Substitutions in a nanobody directed at a DUF86 domain-containing protein

The target is a DUF86 domain-containing protein from a Hadesarchaea archaeon.

Target sequence: MREYHEFSEALKRLELIHTLGPENLVKFRFVVDLGERSVEEAVRALFRMGQLALGGKEPPGDDQQLISLLRRRKILSSAQVRKMRSLLTFRKALLEAKSGEESISAREVYAAFEKLRKDLTELGRTLYGYLPFEMRER

Starting nanobody (the binder), numbered sequentially along the chain: QVKLEESGGGLVQAGGSLRLSCAASGRTSSIAIVGWFRQTPGKERELVAAIFRRSGVTHYADSVKGRFTISRDNAKSTVYLQMNSLKPEDTAVYYCAALVGEPAAEYWGPGTQVTVSS

Here is the predicted structure of the unmutated complex.
């Protein structure tokens, strides 16, 4: 399935970047840029998977409505809703760190990056399980 | 201890193609990631494409997906960027960059100009 493939590839890139260690996540422009783009791609693919998990009958008007519909349909738990909403704010936090790097330590960025990877992995697995059968085999 | 040199830039009509090369010399076996960035005057460099040397895993910016292909030839220590269906907005200086892991360091080439005329 194309959406899951894009998601999985973005997670592979994030895992490879994570192995570079905390200093490299903030010190090198190459790593920062690659990490930001991979997070954006993973989050975008995750939300497209969420839309597909709803079956397309009630298209959400925005990301917050999508998350609310996934909760109402009991596809996501309350804890998973909080995790998926935090993904929307993580991108904003990365932009703030890029513009004011002295406000966030390398160790804090590394820990946030690890939590992000774990949350994306859990949410992706959950949403994949709710995709229509014919889409899961593609 | 790694030096990068880009080549293959030039002037091309919209819709045309160019292939950029990034030749690496020095301790090239320690390179973990190679990427292409581009920059227009007055703007920050943006990541265009990247490839992980050992795994071959790639990444592309949305603006170039389906048009650009990054590839590697590890025997020649060279990374290529095949640019097809070029648009005037692709006009920029293109930079090759490499990340090495031991010790961690980032190297940049001097850049090559790509100009796409309408």
């Amino acid at each position: 399935m194309r959406e899951y493939h894009e998601f999985s590839e973005a997670l592979k890139r994030l895992e490879l970047i994570h192995t570079l260690g905390p200093e490299n996540l903030v010190k090198f422009r190459f790593v920062v840029d690659l990490g930001e783009r991979s997070v954006e791609e993973a989050v975008r693919a995750l939300f497209r998977m969420g839309q597909l998990a709803l079956g397309g009958k009630e298209p959400p008007g925005d990301d917050q409505q999508l998350i609310s519909l996934l909760r109402r349909r009991k596809i996501l738990s309350s804890a998973q809703v909080r995790k998926m909403r935090s993904l929307l704010t993580f991108r904003k936090a990365l932009l703030e760190a890029k513009s004011g790097e002295e406000s966030i330590s390398a160790r804090e960025v590394y820990a946030a990056f690890e939590k992000l990877r774990k949350d994306l992995t859990e949410l992706g697995r959950t949403l994949y399980g709710y995709l229509p059968f014919e889409m899961r085999e593609r | 201890q790694v030096k990068l040199e880009e080549s293959g830039g030039g002037l091309v009509q919209a819709g045309g193609s160019l292939r950029l090369s990034c030749a690496a010399s020095g301790r090239t076996s320690s390179i973990a990631i190679v990427g292409w960035f581009r920059q227009t005057p007055g703007k920050e460099r943006e990541l265009v494409a990247a490839i992980f040397r050992r795994s071959g895993v790639t990444h592309y910016a949305d603006s170039v997906k389906g048009r650009f292909t990054i590839s590697r030839d590890n025997a020649k220590s060279t990374v290529y960027l095949q640019m097809n269906s070029l648009k005037p907005e692709d006009t920029a200086v293109y930079y090759c960059a490499a990340l090495v892991g031991e010790p961690a360091a980032e190297y940049w080439g001097p850049g090559t100009q790509v100009t796409v005329s309408s």

All structures and binding effects described here, however plausible, are computed predictions and have not been measured.

Step 1. As a result of E106P in CDR3, much of the predicted affinity toward the target is lost. In the parent, E106 lies against target F28 and F30 and hydrogen-bonds to the backbone of R29 and F30. The variant cannot be placed reliably on the target. Proline has no polar side chain to make such bonds and also constrains the loop, and either could account for the loss.

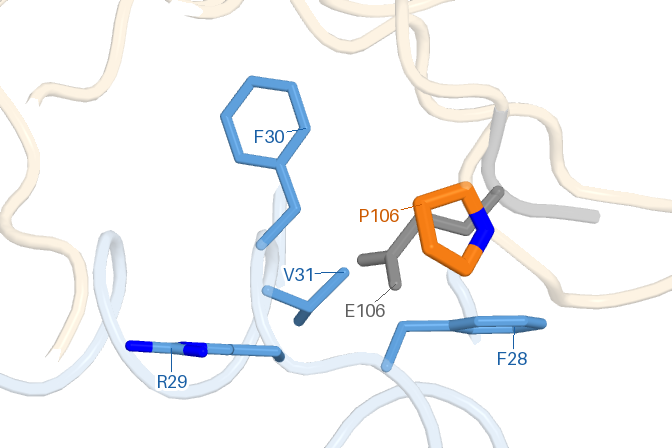
E106P, overlaid on the parent's pose beside target F28, R29, F30 and V31, with the old side chain gray, the new one orange and target residues blue. In every panel, a dashed line is a polar contact in that particular model; the description keeps to bonds found in a majority of the models.

Step 2. It would seem that F52R in CDR2 leaves predicted affinity far lower. The parent's F52 rests on target L16, L34 and R13, whereas the arginine variant has no dependable binding mode. A positive charge is probably ill suited to a site formed by leucines and another arginine.

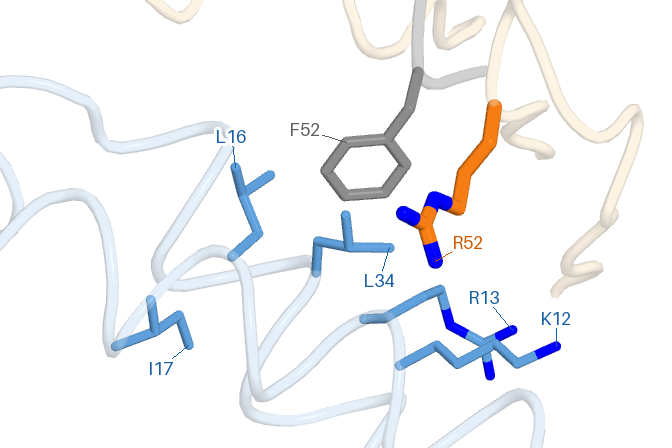
F52R with target R13, L16, I17 and L34.

Step 3. In the event of T58K in CDR2, affinity for the target is expected to increase. Threonine and lysine both hydrogen-bond to target R13 through their own backbone, and the new side chain adds no contact, so the contacts do not explain the gain. T58K is carried forward.

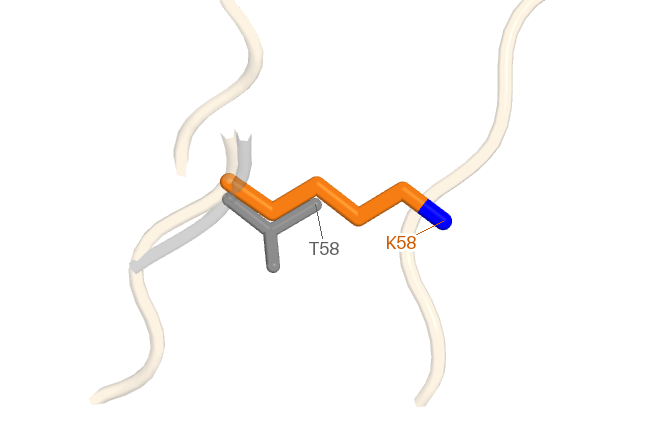
T58K, with no target residue near enough to be drawn.

Step 4. Under F52W, the modelled interface becomes weaker. Tryptophan keeps the phenylalanine's contacts with target R13, L16 and L34 and also reaches I17. The additional contact does not pay off, perhaps because the larger ring fits less well between these side chains. The parent retains F52.

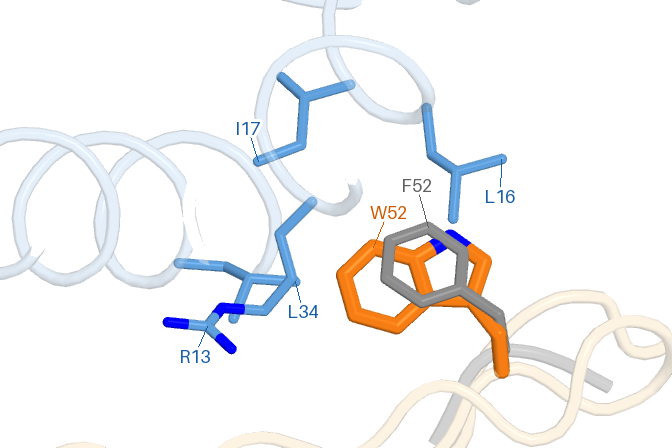
F52W with target R13, L16, I17 and L34.

Step 5. As a result of V57S in CDR2, predicted affinity falls sharply. V57 leans on target L16 in the parent, and with serine the position of the binder becomes uncertain. The valine probably helps F52 to cover the leucine, a task for which a small polar side chain is poorly equipped.

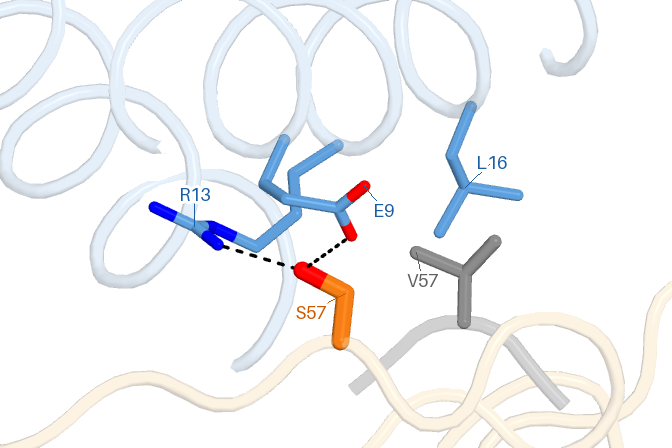
V57S with target E9, R13 and L16.

Step 6. It would seem that L99S in CDR3 leaves computed affinity much higher. The leucine touches target L20, F28 and V31; the serine instead hydrogen-bonds to N24 and sits against F30. Elsewhere, binder I33 gains contact with target L20, binder F52 with I17, and binder A104 with E23. Removing the leucine may let the loops settle more favorably, so the benefit need not come from the hydrogen bond alone. L99S joins T58K in the parent.

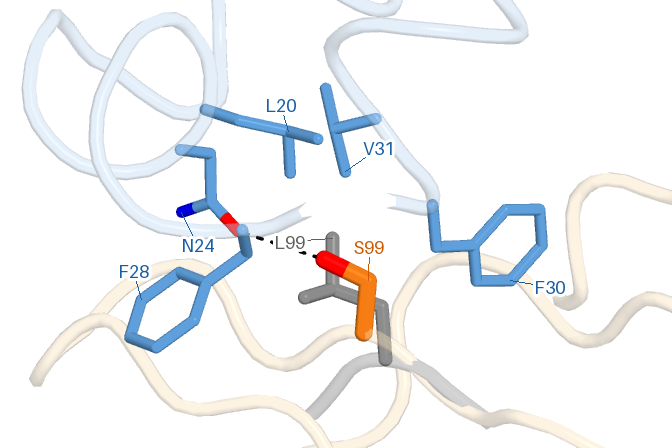
L99S with target L20, N24, F28, F30 and V31.

Step 7. In the event of A32V in CDR1, affinity is predicted to decrease. The alanine only grazes target L20, and the valine makes fuller contact with it. However, binder F52 loses target I17 and binder A104 loses E23, both contacts acquired in step 6. The extra bulk may shift the binder enough to outweigh the local gain, and A32 stays.

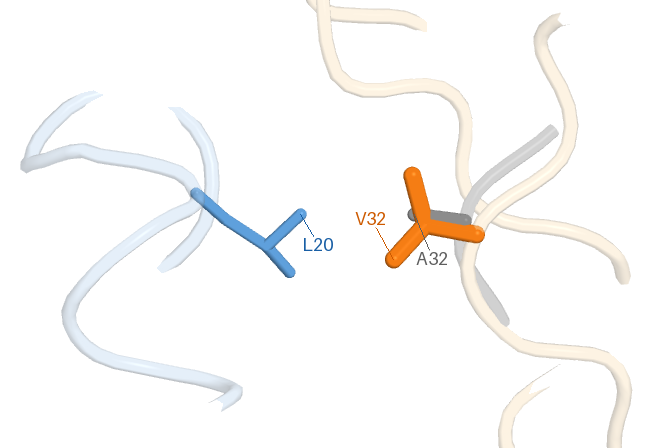
A32V with target L20.

Step 8. Under A32F, F52S, A98I and A104I together, the predicted interface becomes far weaker. In the parent, A32 and A98 lie at the edge of contact with target L20 and F30 respectively, A104 meets E23, and F52 covers R13, L16, I17 and L34. No reliable complex emerges for the variant. Removing the aromatic ring and enlarging the alanines in CDR1 and CDR3 could each do harm, but their effects cannot be separated.

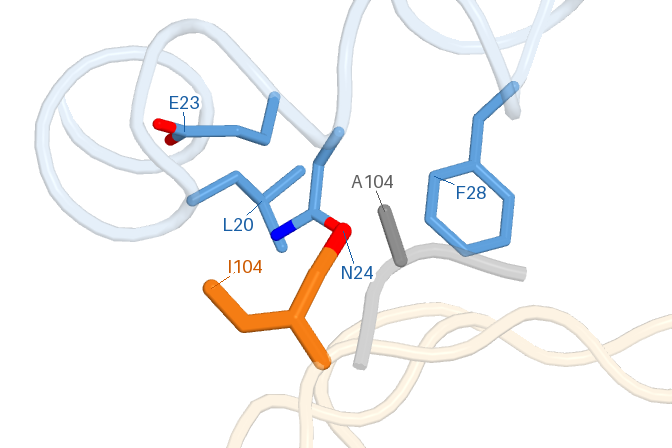
A104I with target L20, E23, N24 and F28.

Step 9. As a result of K58D, a large part of the predicted affinity is lost. The backbone hydrogen bond to target R13 persists, while binder A104, in another loop, loses target E23. Lysine thus fares better than threonine here, and aspartate much worse than lysine. Longer-range electrostatics or loop conformation may be responsible, but the local contacts offer no explanation. K58 is kept.

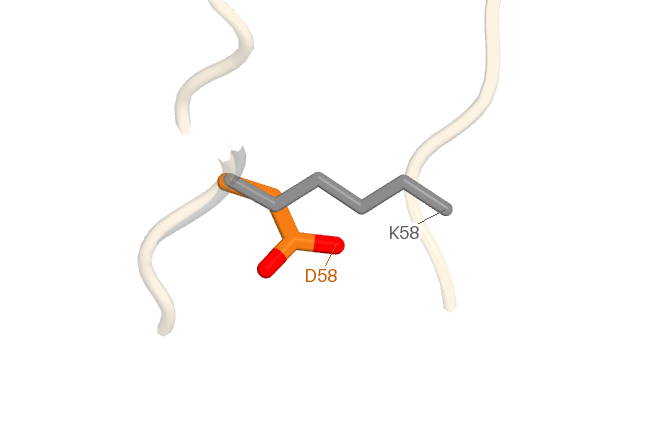
K58D, with no target residue within drawing range.

Step 10. It would seem that R53W in CDR2, combined with S99H, G101V and A104R in CDR3, leaves predicted affinity higher. Position 53 has no consistent target contact before or after, and position 101 remains marginal, near target L20. H99 trades the serine's contacts with target N24 and F30 for packing against F28 and V31. Where A104 only touched target E23, R104 lies along L20 and F28 and hydrogen-bonds to the backbone of L20, G21 and E23. Binder E106 gains a bond to the backbone of target V31, while binder I33 loses L20. Arginine is well suited to donating hydrogen bonds to carbonyls where a helix gives way to a loop, although no single substitution can be credited. All four are carried forward.

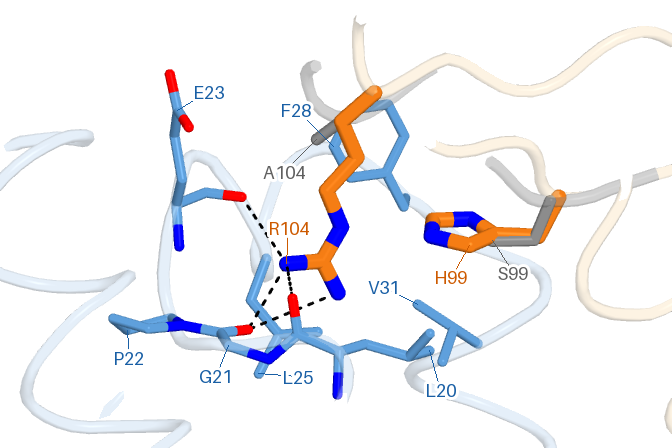
A104R and S99H with target L20, G21, E23, F28 and V31.

Step 11. In the event of F52Y, affinity is expected to decrease greatly. Tyrosine adds a hydrogen bond to the backbone of target R13 and still touches R13 and L34, but gives up L16 and I17. Binder A50 also loses target L34, and binder R104 loses its bonds to G21 and E23. Accommodating the hydroxyl may displace the ring and disturb the wider interface. With arginine and tryptophan also disfavored, the site appears to prefer a nonpolar ring of phenylalanine's size.

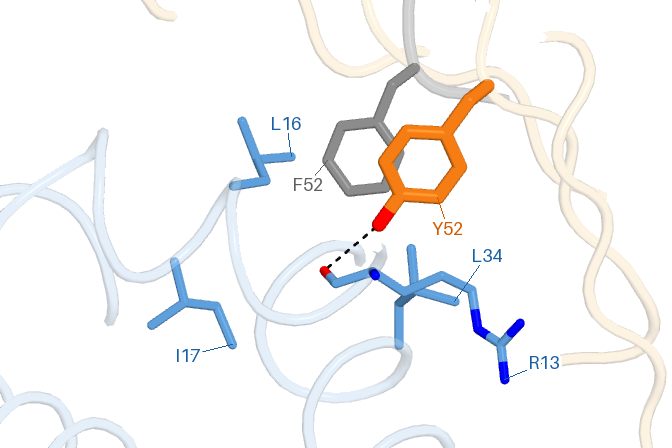
F52Y with target R13, L16, I17 and L34.

Step 12. Under H59Q in CDR2, the computed interface becomes weaker. Glutamine preserves the histidine's contacts with target R13 and L34 and adds hydrogen bonds to S38 and E41, so the contacts alone do not account for the decline. Possibly the flat ring packs better, and the new bonds merely replace bonds to water. H59 remains.

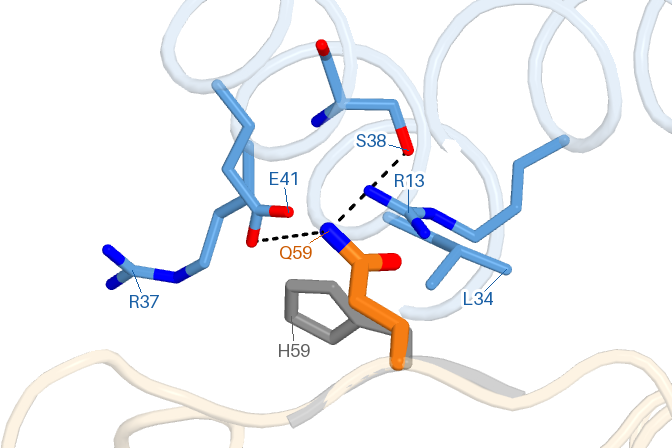
H59Q with target R13, L34, S38 and E41.

Step 13. As a result of I33V in CDR1, predicted affinity is essentially neither gained nor lost. The shorter side chain keeps target F30 but no longer reaches L34, and binder F52 loses target I17. These contacts appear dispensable, perhaps because binder L47, A50, F52 and H59 also cover L34. The parent keeps I33.

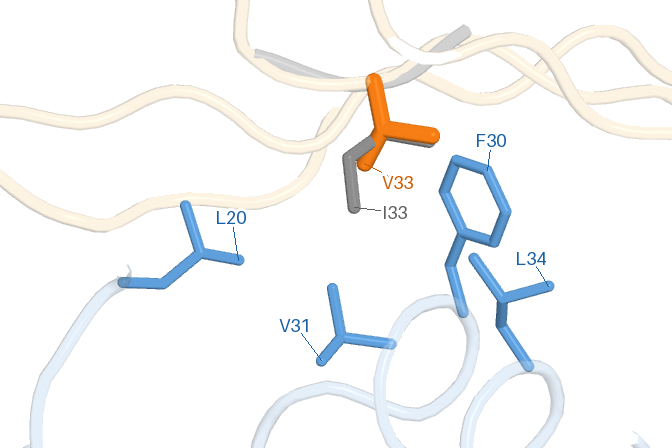
I33V with target F30 and L34.

Step 14. It would seem that E106A leaves modelled affinity far lower. Alanine still touches target F28 but loses F30 and the hydrogen bonds to the backbone of R29, F30 and V31. Binder R104 also parts from target L20 and G21, and its new packing on E23, along with new contacts between binder H99 and target N24, does not compensate. The glutamate probably anchors CDR3 by accepting bonds from backbone amides at the start of a target helix.

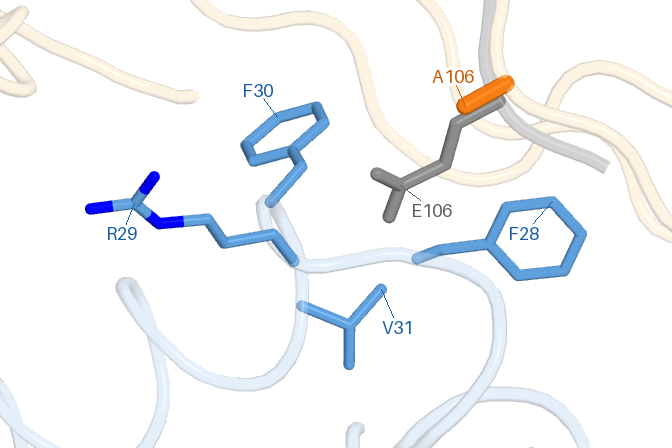
E106A with target F28, R29, F30 and V31.

Step 15. In the event of E106S, affinity is predicted to decrease steeply. The variant has no well-defined position on the target. Serine can form hydrogen bonds, but it is uncharged and probably too short to bridge target R29 to V31 as glutamate does, an interpretation that also fits proline and alanine. E106 is retained.

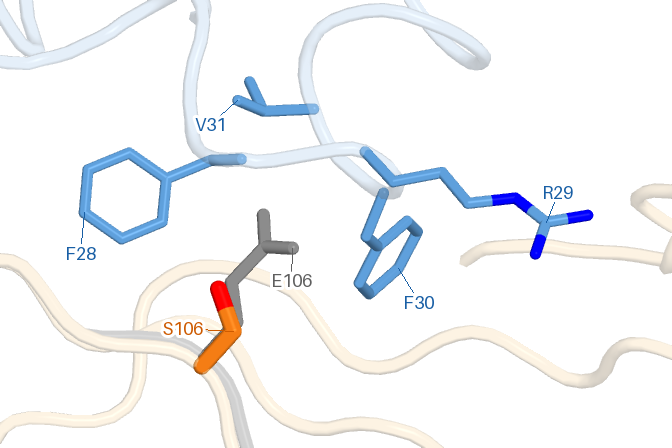
E106S, overlaid on the parent's pose beside target F28, R29, F30 and V31.

The best design is that of step 10, which differs from the start by R53W, T58K, L99H, G101V and A104R. Its interface is modelled with confidence, and its predicted binding is far better than that of the starting nanobody.

Final sequence: QVKLEESGGGLVQAGGSLRLSCAASGRTSSIAIVGWFRQTPGKERELVAAIFWRSGVKHYADSVKGRFTISRDNAKSTVYLQMNSLKPEDTAVYYCAAHVVEPRAEYWGPGTQVTVSS

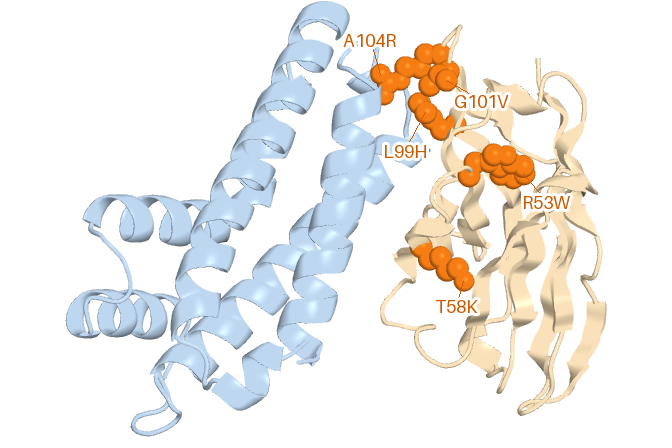
The final complex, with the target pale blue, the binder pale orange and side chains that differ from the start shown as orange spheres.

For this target, the predictions favor nonpolar cover of the surface around F30 and L34, supplied by binder I33 (or valine), F37, L47, A50 and A97. Around target R13 and L16, they favor phenylalanine at binder position 52, valine at 57 and histidine at 59, with lysine at 58 for reasons that remain unclear. The target backbone from R29 to V31 calls for glutamate at 106. Histidine at 99 and arginine at 104 serve the stretch from target L20 to V31, though they are supported only as part of a group. Framework D62 and K65 form salt bridges with target R44 and E41 respectively, but are untested.

The predictions disfavor proline or short side chains at 106, a larger or more polar residue at 52, serine at 57, aspartate at 58, added bulk at 32 and a return to leucine at 99. As F52W, A32V, F52Y and H59Q show, an additional local contact is not enough to improve predicted binding.